The binder covered a largely nonpolar patch on neighbouring helices of its target, along with a charged loop beside them. That target was a CobQ/CobB/MinD/ParA nucleotide binding domain-containing protein from Alphaproteobacteria, and the binder was a 74-residue minibinder.

Target sequence: MPAPPTIYIVCSDRGRNGKTLLARILVDHLLIAERDPFCFDLSAPEGALRAYFPGRTALIDMHEAKGREKLFDILLSRAGRDYVIDVPSAQLARFLEAAGEARLHEEAAARGFRLCVLFVVDRDPASLKTAVALEEMLQPDMLVPVVNRFVGTSLPEGVPGPVVMLDKIEGELRVIISHRRFSLRSFLLGDEQEVPARLRPQLKNVLHGVIDGLRNIEPAMSLQSLHGADL

Starting binder: ERFSFRGISWSEIAEASKELLPNNELFAEVQEAVFDSVEEVREYLSDRGYSEDEIEEVLERISALQIILFERRR

Predicted structure:
């Protein structure tokens, strides 16, 4: 049985922490699984995620009412596809306000969507507190902290749910994979040849770490969605 | 421009930052000042020679604190 359609909210409380890389990995993972994702890139005018997926990404300006309307009109249509919303830290408050006005939790549940927040956590205490606030305000089926190895070792006991590991990619490898024509999907399928052999194990480990984490949350996320629907 | 999320005041943000950002040296530059808007924070840091990346980090922290403070009010 295929998993229900899912709205993924990819967000964080700060920039330059791998959030867009996380969104790229998620989209390519869903593409490999033949899930037909559609993306919303809230980084207008920059288009950080849209640069990698121009044919399946709407660029949204959250400062404009018609941009916010477009986002939720498409998102809450009856199309049974996965959605990936890439929310820049600067737009997080606006997104939360608009999602509340749209009653995203209730309307997504009524349409059979699972709602999953992937939050890239930083080491400041405010970062995890922001994630907790998002969970209370959005009431997703699951909020998943996404951490690197340093942040992961400093999380307090009792952090809800499983975490996903996303270690930083820096230096030469970051330059290579940041090119807009570089395909993480092609790399995962073995069709990519630009990454030097000495760097391939690092990239493979980062990508598979995230993908394994995404697979590991599936049972819990599906169970949470069923409980919401039974109410 | 006023602070954008639900009317949270600068004094609330600055006070919360002492608890929630205790080791953020960049944010410490603004904690004791008084501002009426996000633009005033931006101008303050720009006048002191901070980079666009540093200014954006401060503004992101302000946004995060606003979210936390709004949730606490609920």
């Amino acid at each position: 049985m295929p998993a229900p359609p899912t709205i993924y909210i990819v967000c964080s409380d700060r920039g330059r922490n791998g959030k867009t890389l996380l969104a790229r990995i998620l989209v390519d993972h869903l593409l490999i699984a033949e899930r037909d994702p559609f993306c919303f890139d809230l980084s207008a005018p920059e288009g950080a995620l849209r640069a990698y997926f121009p044919g399946r990404t709407a660029l949204i300006d959250m400062h404009e009412a018609k941009g916010r309307e477009k986002l939720f009109d498409i998102l809450l249509s009856r199309a049974g596809r996965d959605y990936v919303i890439d929310v820049p830290s600067a737009q997080l408050a606006r997104f939360l306000e608009a999602a509340g006005e749209a009653r995203l939790h209730e309307e997504a549940a009524a349409r059979g969507f699972r709602l999953c927040v992937l939050f890239v956590v930083d080491r400041d205490p405010a970062s995890l507190k922001t994630a907790v606030a998002l969970e209370e305000m959005l009431q997703p089926d699951m909020l998943v902290p996404v951490v690197n190895r340093f942040v992961g070792t400093s999380l307090p006991e009792g952090v809800p749910g499983p975490v996903v590991m996303l270690d930083k990619i820096e230096g030469e490898l970051r330059v290579i994979i940041s090119h807009r024509r570089f395909s993480l999907r092609s790399f995962l399928l073995g069709d990519e040849q630009e990454v030097p052999a000495r760097l391939r194990p690092q990239l493979k480990n980062v990508l598979h770490g995230v993908i394994d984490g995404l697979r590991n949350i599936e049972p819990a996320m599906s169970l949470q969605s069923l409980h919401g629907a039974d109410l | 421009e006023r602070f954008s999320f639900r009317g949270i005041s600068w004094s609330e943000i600055a006070e919360a930052s002492k608890e929630l950002l205790p080791n953020n040296e960049l944010f410490a530059e603004v904690q004791e000042a008084v501002f009426d808007s996000v633009e005033e924070v931006r101008e303050y840091l720009s006048d002191r020679g901070y980079s666009e990346d540093e200014i954006e980090e401060v503004l992101e922290r302000i946004s995060a604190l606003q979210i936390i403070l709004f949730e606490r009010r609920r």

All structures and binding effects described here were predicted by computation, not measured.

The binder's fourth helix made most of the contacts. Its early turns faced the target's R14 and R16, while its later turns lay against A93, L96, T130, A133 and M137. Each trial altered the reference, meaning the best design so far, and was compared with it.

Trial 1 changed E to A at position 71, in the fourth helix, where the glutamate lay against the target's A133, E136 and M137. The variant scored above the starting design and became the reference. Alanine still touched A133 and M137, so the gain probably came from removing a negative charge next to E136.

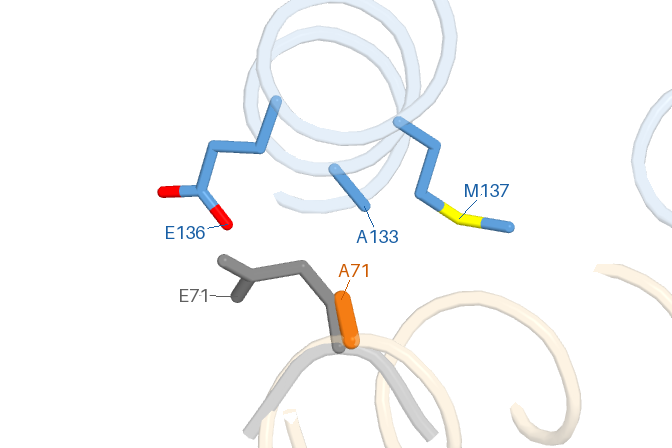
E to A at position 71 beside target A133, E136 and M137, with the old side chain gray, the new one orange and target residues blue. The close-ups each come from a single predicted structure, whose polar contacts are dashed; the description keeps to bonds found in a majority of the models.

Trial 2 substituted I to M at position 67, whose side chain sat among the target's L92, A93, L96 and T130. Predicted binding was far worse. The binder could no longer be placed reliably, which left no contacts to interpret; flexible methionine may have fitted the site less snugly than branched isoleucine.

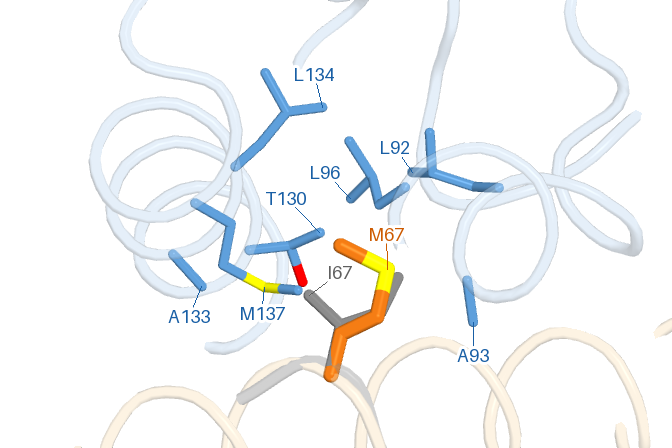
I to M at position 67, with target L92, A93, L96 and T130.

Trial 3 tested I to W at position 67, in the same nonpolar cluster. It scored far below the reference. Again no dependable arrangement of the complex emerged, and the two results suggested that this site required a particular shape as well as hydrophobicity.

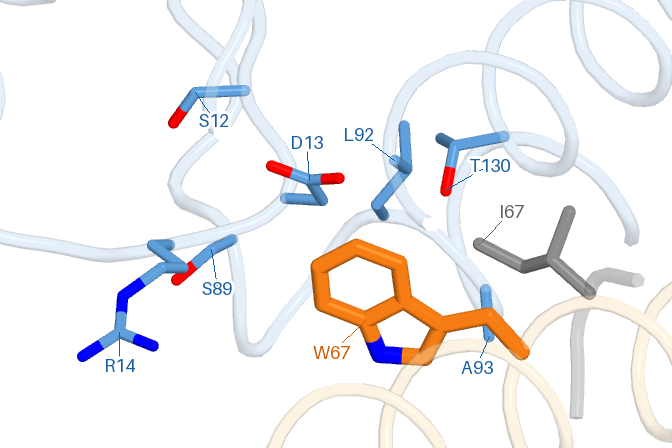
I to W at position 67, with target R14, S89, L92, A93 and T130.

In trial 4 the substitution was E to R at position 60. This fourth-helix glutamate rested on the target's R14 and S89, hydrogen bonding to S89 and the backbone of G15. The variant underperformed badly in silico. Its placement was uncertain, though repulsion between the new arginine and R14 was a plausible cause.

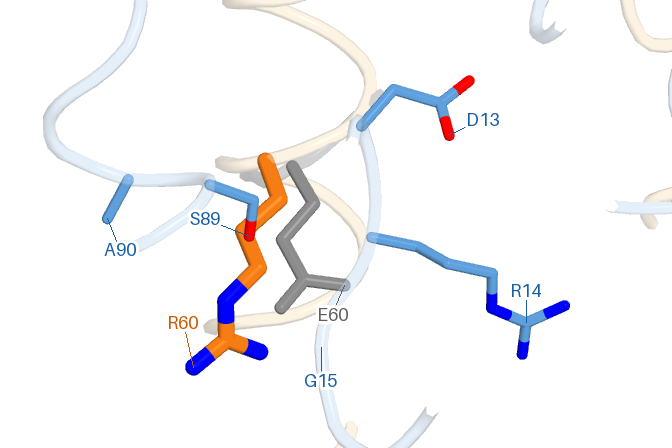
E to R at position 60, with target R14, G15 and S89.

Trial 5 moved to the first helix with L to F at position 20, where leucine touched the target's A126 and K129. The change was predicted to destabilize the complex. Phenylalanine kept only the K129 contact, perhaps because its rigid ring could not settle against A126.

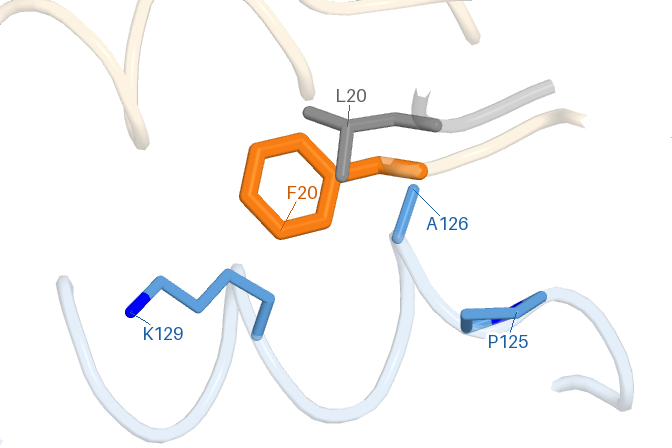
L to F at position 20, with target P125, A126 and K129.

Trial 6 made the substitution E to N at position 60, replacing the acid beside the target's R14, G15 and S89. It scored about level with the reference and was not kept. Asparagine left R14 and G15 but hydrogen bonded to S89 and the backbone of A90, which may have compensated.

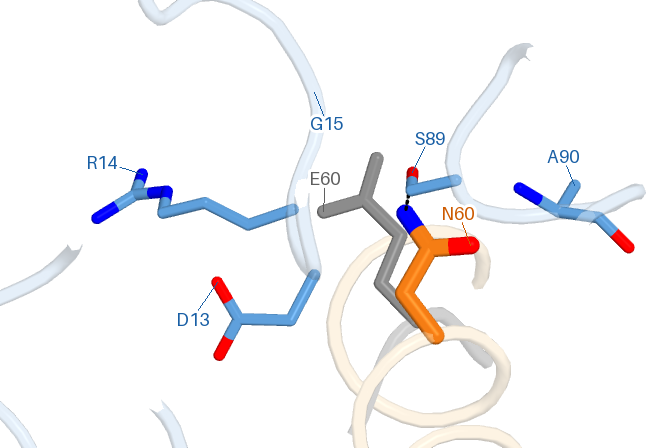
E to N at position 60, with target R14, G15, S89 and A90.

Trial 7 replaced the same hydrogen-bonding glutamate, this time E to Y at position 60. The design was predicted to bind worse. Tyrosine lay against the target's R14, G15 and S89 without the hydrogen bonds, and the binder's R61 lost its packing against R14. Bulk was apparently a poor exchange for polar contacts.

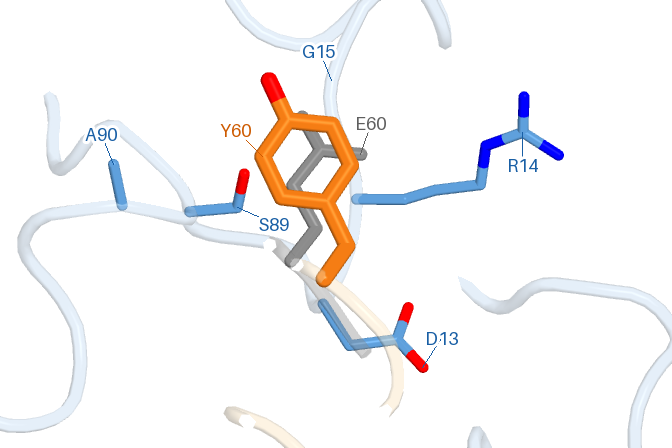
E to Y at position 60, with target R14, G15 and S89.

Trial 8 changed L to E at position 59, a fourth-helix residue with no lasting target contact. The variant far outperformed the reference in silico and replaced it. The glutamate only grazed the target's A90, but the binder's E60 and S63 now met that residue, and S63 hydrogen bonded to the backbone of A93. Other contacts, including the E60 hydrogen bond to target S89, disappeared. The benefit was probably indirect, through a better-seated helix.

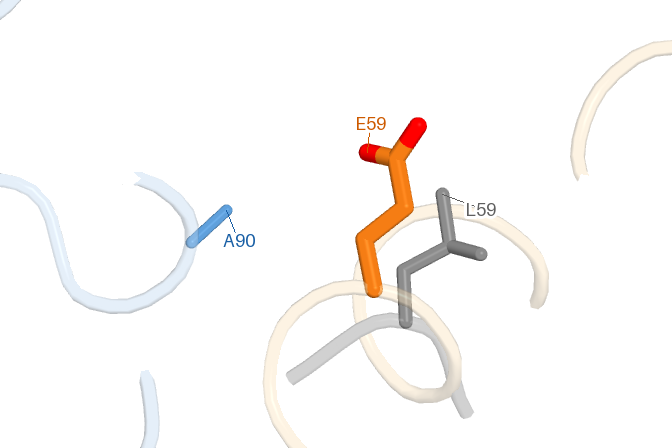
L to E at position 59, with target A90.

Trial 9 introduced F to W at position 70, late in the fourth helix, where phenylalanine touched the target's M137. This was predicted to stabilize the complex and was carried forward. Tryptophan reached A93 and L96 as well as M137, while the binder's F5 withdrew from A93 and M137. The larger ring likely bridged the target helices more effectively.

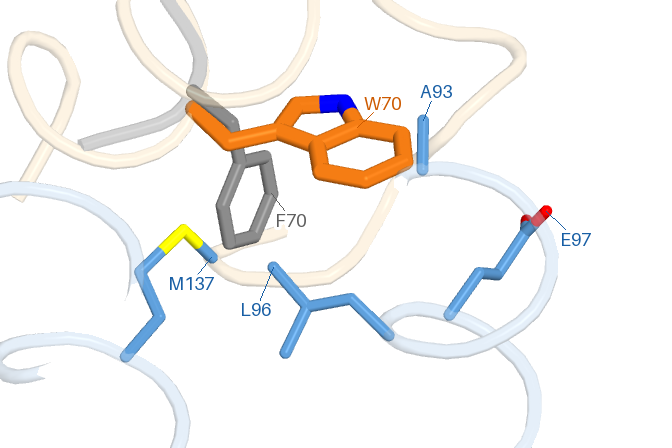
F to W at position 70, with target A93, L96 and M137.

Trial 10 tested S to I at position 63. The serine, midway along the fourth helix, touched the target's A90 and hydrogen bonded to the backbone of S89 and A93. The result scored far below the reference. Isoleucine only brushed S89 and A90, and the binder shifted, losing salt bridges to the target's R14 and R94. A branched side chain with no hydroxyl seemed ill suited to so close an approach.

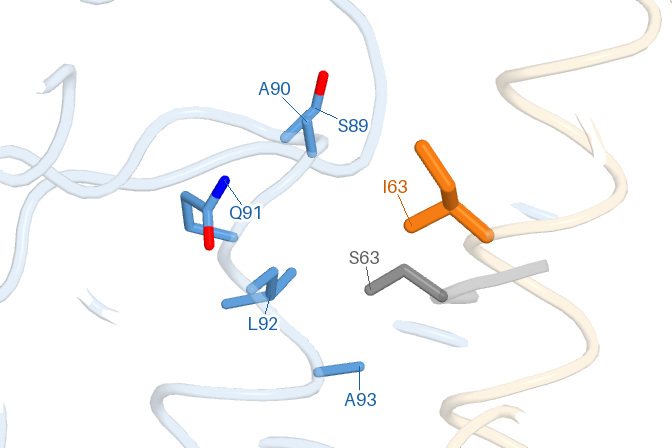
S to I at position 63, with target S89, A90 and A93.

Trial 11 made the reverse of an earlier substitution, A to E at position 71, where alanine touched the target's A133 and M137. It underperformed in silico. Glutamate contacted A133 and E136 but not M137, consistent with a cost for bringing two acids together.

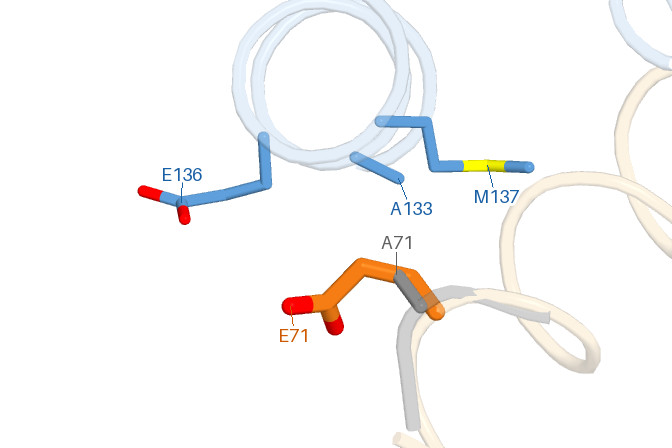
A to E at position 71, with target A133, E136 and M137.

Trial 12 combined E to S at position 57 with E to W at position 60. Both glutamates formed salt bridges with the target's R14, and E60 also contacted G15, S89 and A90. The pair was predicted to bind far worse. Serine made no persistent contact, and tryptophan simply leaned on R14 and G15. Lost charge pairing was a likely cause, though neither substitution was tested alone.

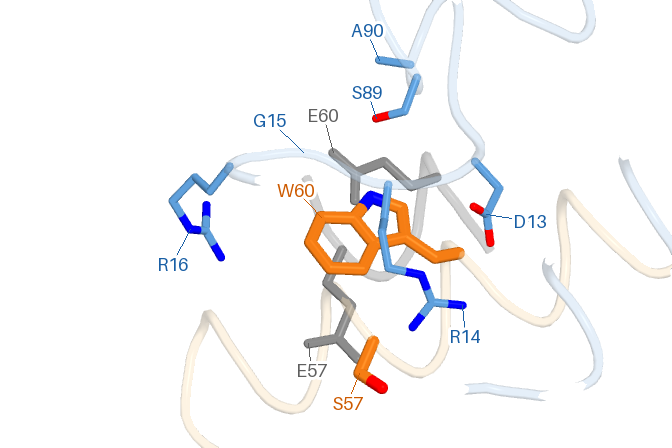
E to S at position 57 and E to W at position 60, with target R14, G15, R16 and S89.

Trial 13 changed only E to Q at position 60, exchanging the acid paired with the target's R14 for an amide. It scored far below the reference. Glutamine hydrogen bonded to S89 and the G15 backbone but formed no salt bridge, and the binder's S63 lost contact with target A90. Charge probably mattered, yet neutral asparagine had been tolerated on an earlier reference, so side-chain length or the surrounding design may also have counted.

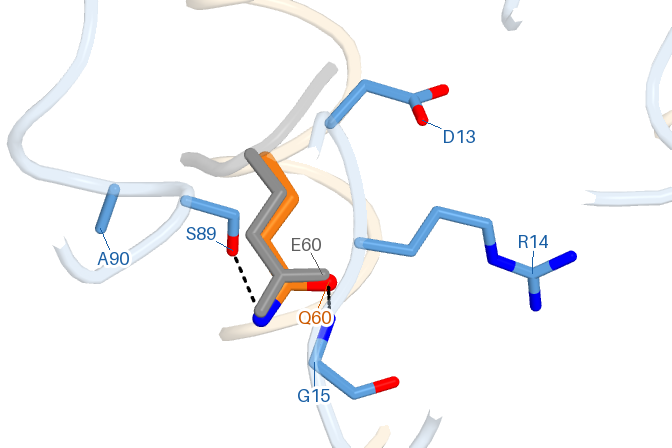
E to Q at position 60, with target R14, G15, S89 and A90.

Trial 14 substituted F to S at position 3, in the binder's opening loop, where the ring just skimmed the target's E97. Predicted binding was essentially unchanged, and the reference stood. Serine found no regular partner, and there had apparently been little contact to lose.

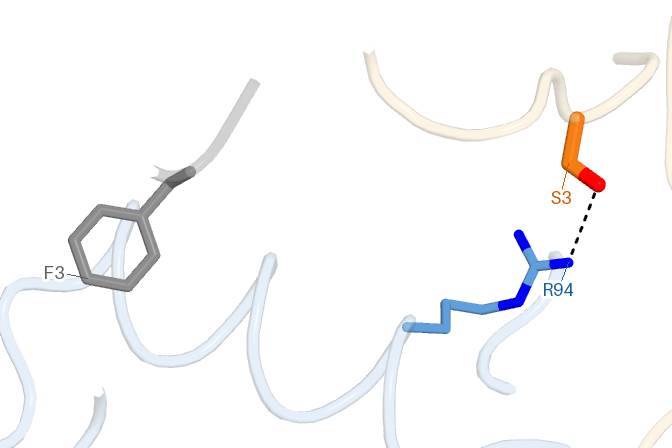
F to S at position 3, with target R94 and the old binder superimposed on the new pose.

Trial 15 paired two loop substitutions, R to G at position 6 and L to Y at position 21. The arginine had no consistent contact, and the leucine scarcely reached the target's D124. Together they scored above the reference and were retained. Tyrosine rested on the target's A126, glycine lightly touched E97, and the binder's E1 gained a salt bridge to target R68. Either substitution, or both, could have been responsible.

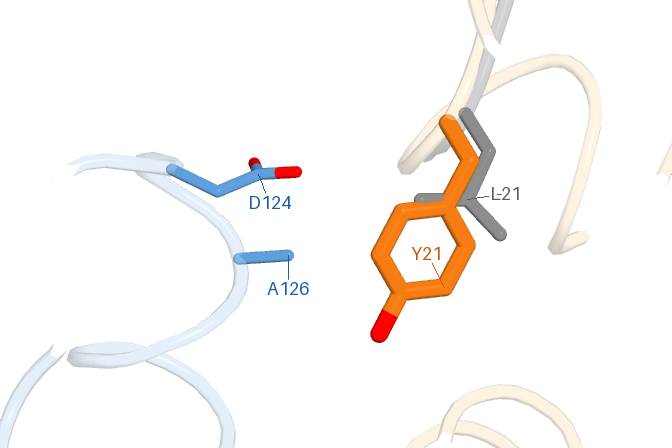
L to Y at position 21, with target D124 and A126.

Trial 16 tried S to M at position 63, where serine touched the target's A90 and hydrogen bonded to the A93 backbone. It was predicted to destabilize the complex severely. Methionine contacted both alanines without that bond, and salt bridges to the target's R68 and R94 vanished, although one to R14 returned. As with isoleucine, added bulk and a missing hydroxyl were the likely causes.

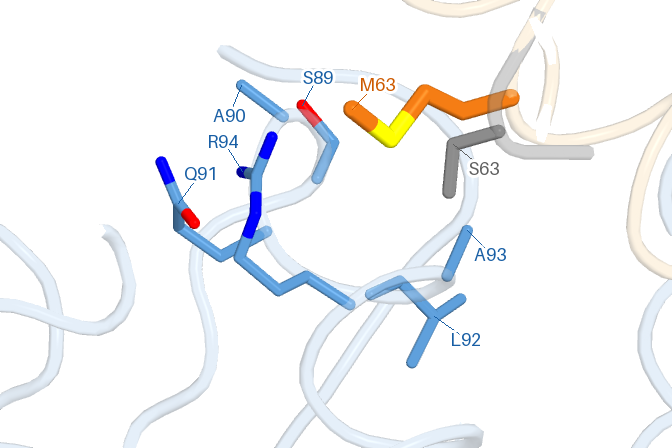
S to M at position 63, with target A90, A93 and R94.

Trial 17 changed F to W at position 3, whose ring by then lay against the target's R94. The variant underperformed the reference in silico. Tryptophan moved to the target's L96, G100, M137 and L138, while the binder's E1, I67 and I68 lost contact with R68, L134 and T130, respectively. The loop's new contacts may have come at the expense of the main helix.

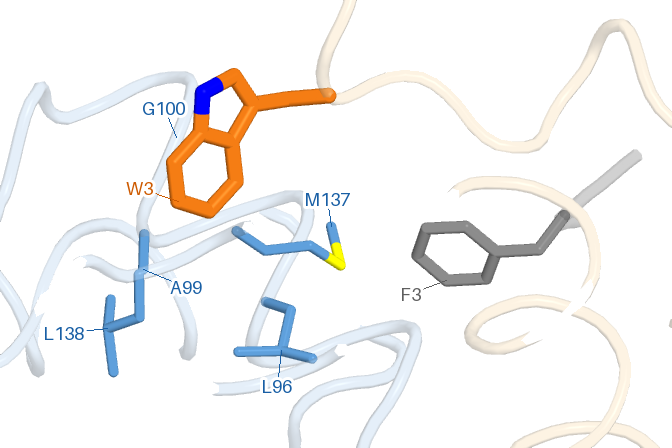
F to W at position 3, with target L96, G100, M137 and L138 and the old binder superimposed on the new pose.

Trial 18 repeated A to E at position 71 on the newer reference, where alanine still touched the target's A133 and M137. This time the two designs scored about the same, and alanine stayed. Glutamate contacted A133, E136 and M137, while the binder's R74 gained a salt bridge and a backbone hydrogen bond with E136, possibly offsetting the repulsion between the acids.

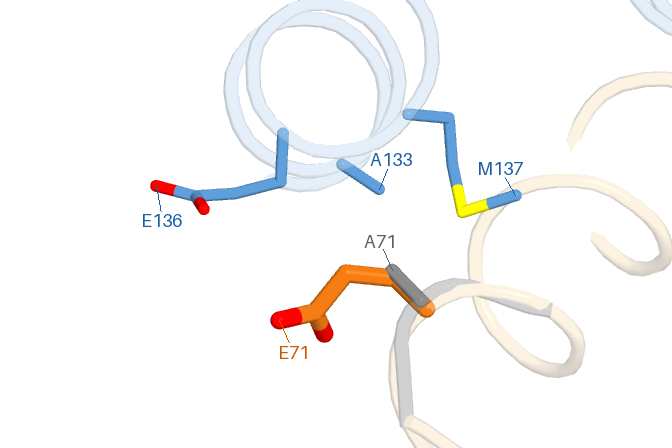
A to E at position 71, with target A133, E136 and M137.

The best design overall came from trial 15. It carried R to G at position 6, L to Y at position 21, L to E at position 59, F to W at position 70 and E to A at position 71. It scored far above the start, and its interface was predicted with confidence.

Final binder: ERFSFGGISWSEIAEASKELYPNNELFAEVQEAVFDSVEEVREYLSDRGYSEDEIEEVEERISALQIILWARRR

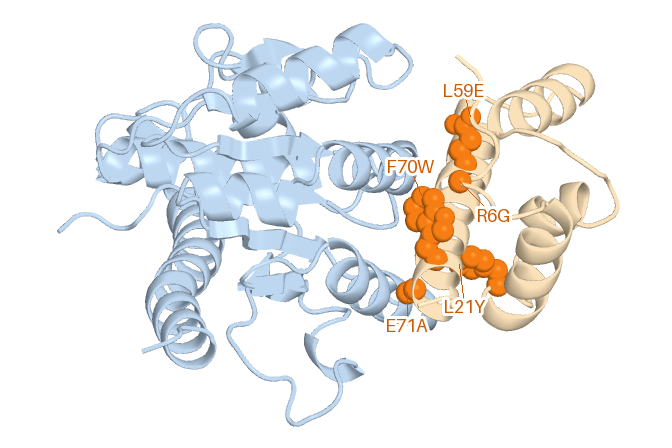
The whole final complex, with the target pale blue, the binder pale orange and side chains that differ from the start as orange spheres.

For this target, the predictions favored an interface carried by the binder's fourth helix. On the nonpolar patch they preferred isoleucine at 67 against the target's L92, A93 and L96, tryptophan at 70 spanning A93, L96 and M137, and alanine at 71 beside A133. Earlier in the helix they preferred serine at 63 for its hydrogen bond to the target backbone, glutamate at 60 facing R14 and G15, and glutamate at 59 despite its minimal contact. Glycine at 6 and tyrosine at 21 were supported only as a pair.

The predictions disfavored methionine or tryptophan at 67, larger nonpolar residues at 63, and arginine, glutamine or aromatics at 60, where asparagine was the only tolerated alternative. Phenylalanine at 20 and tryptophan at 3 also scored lower, and an acid at 71, next to the target's E136, was at best neutral.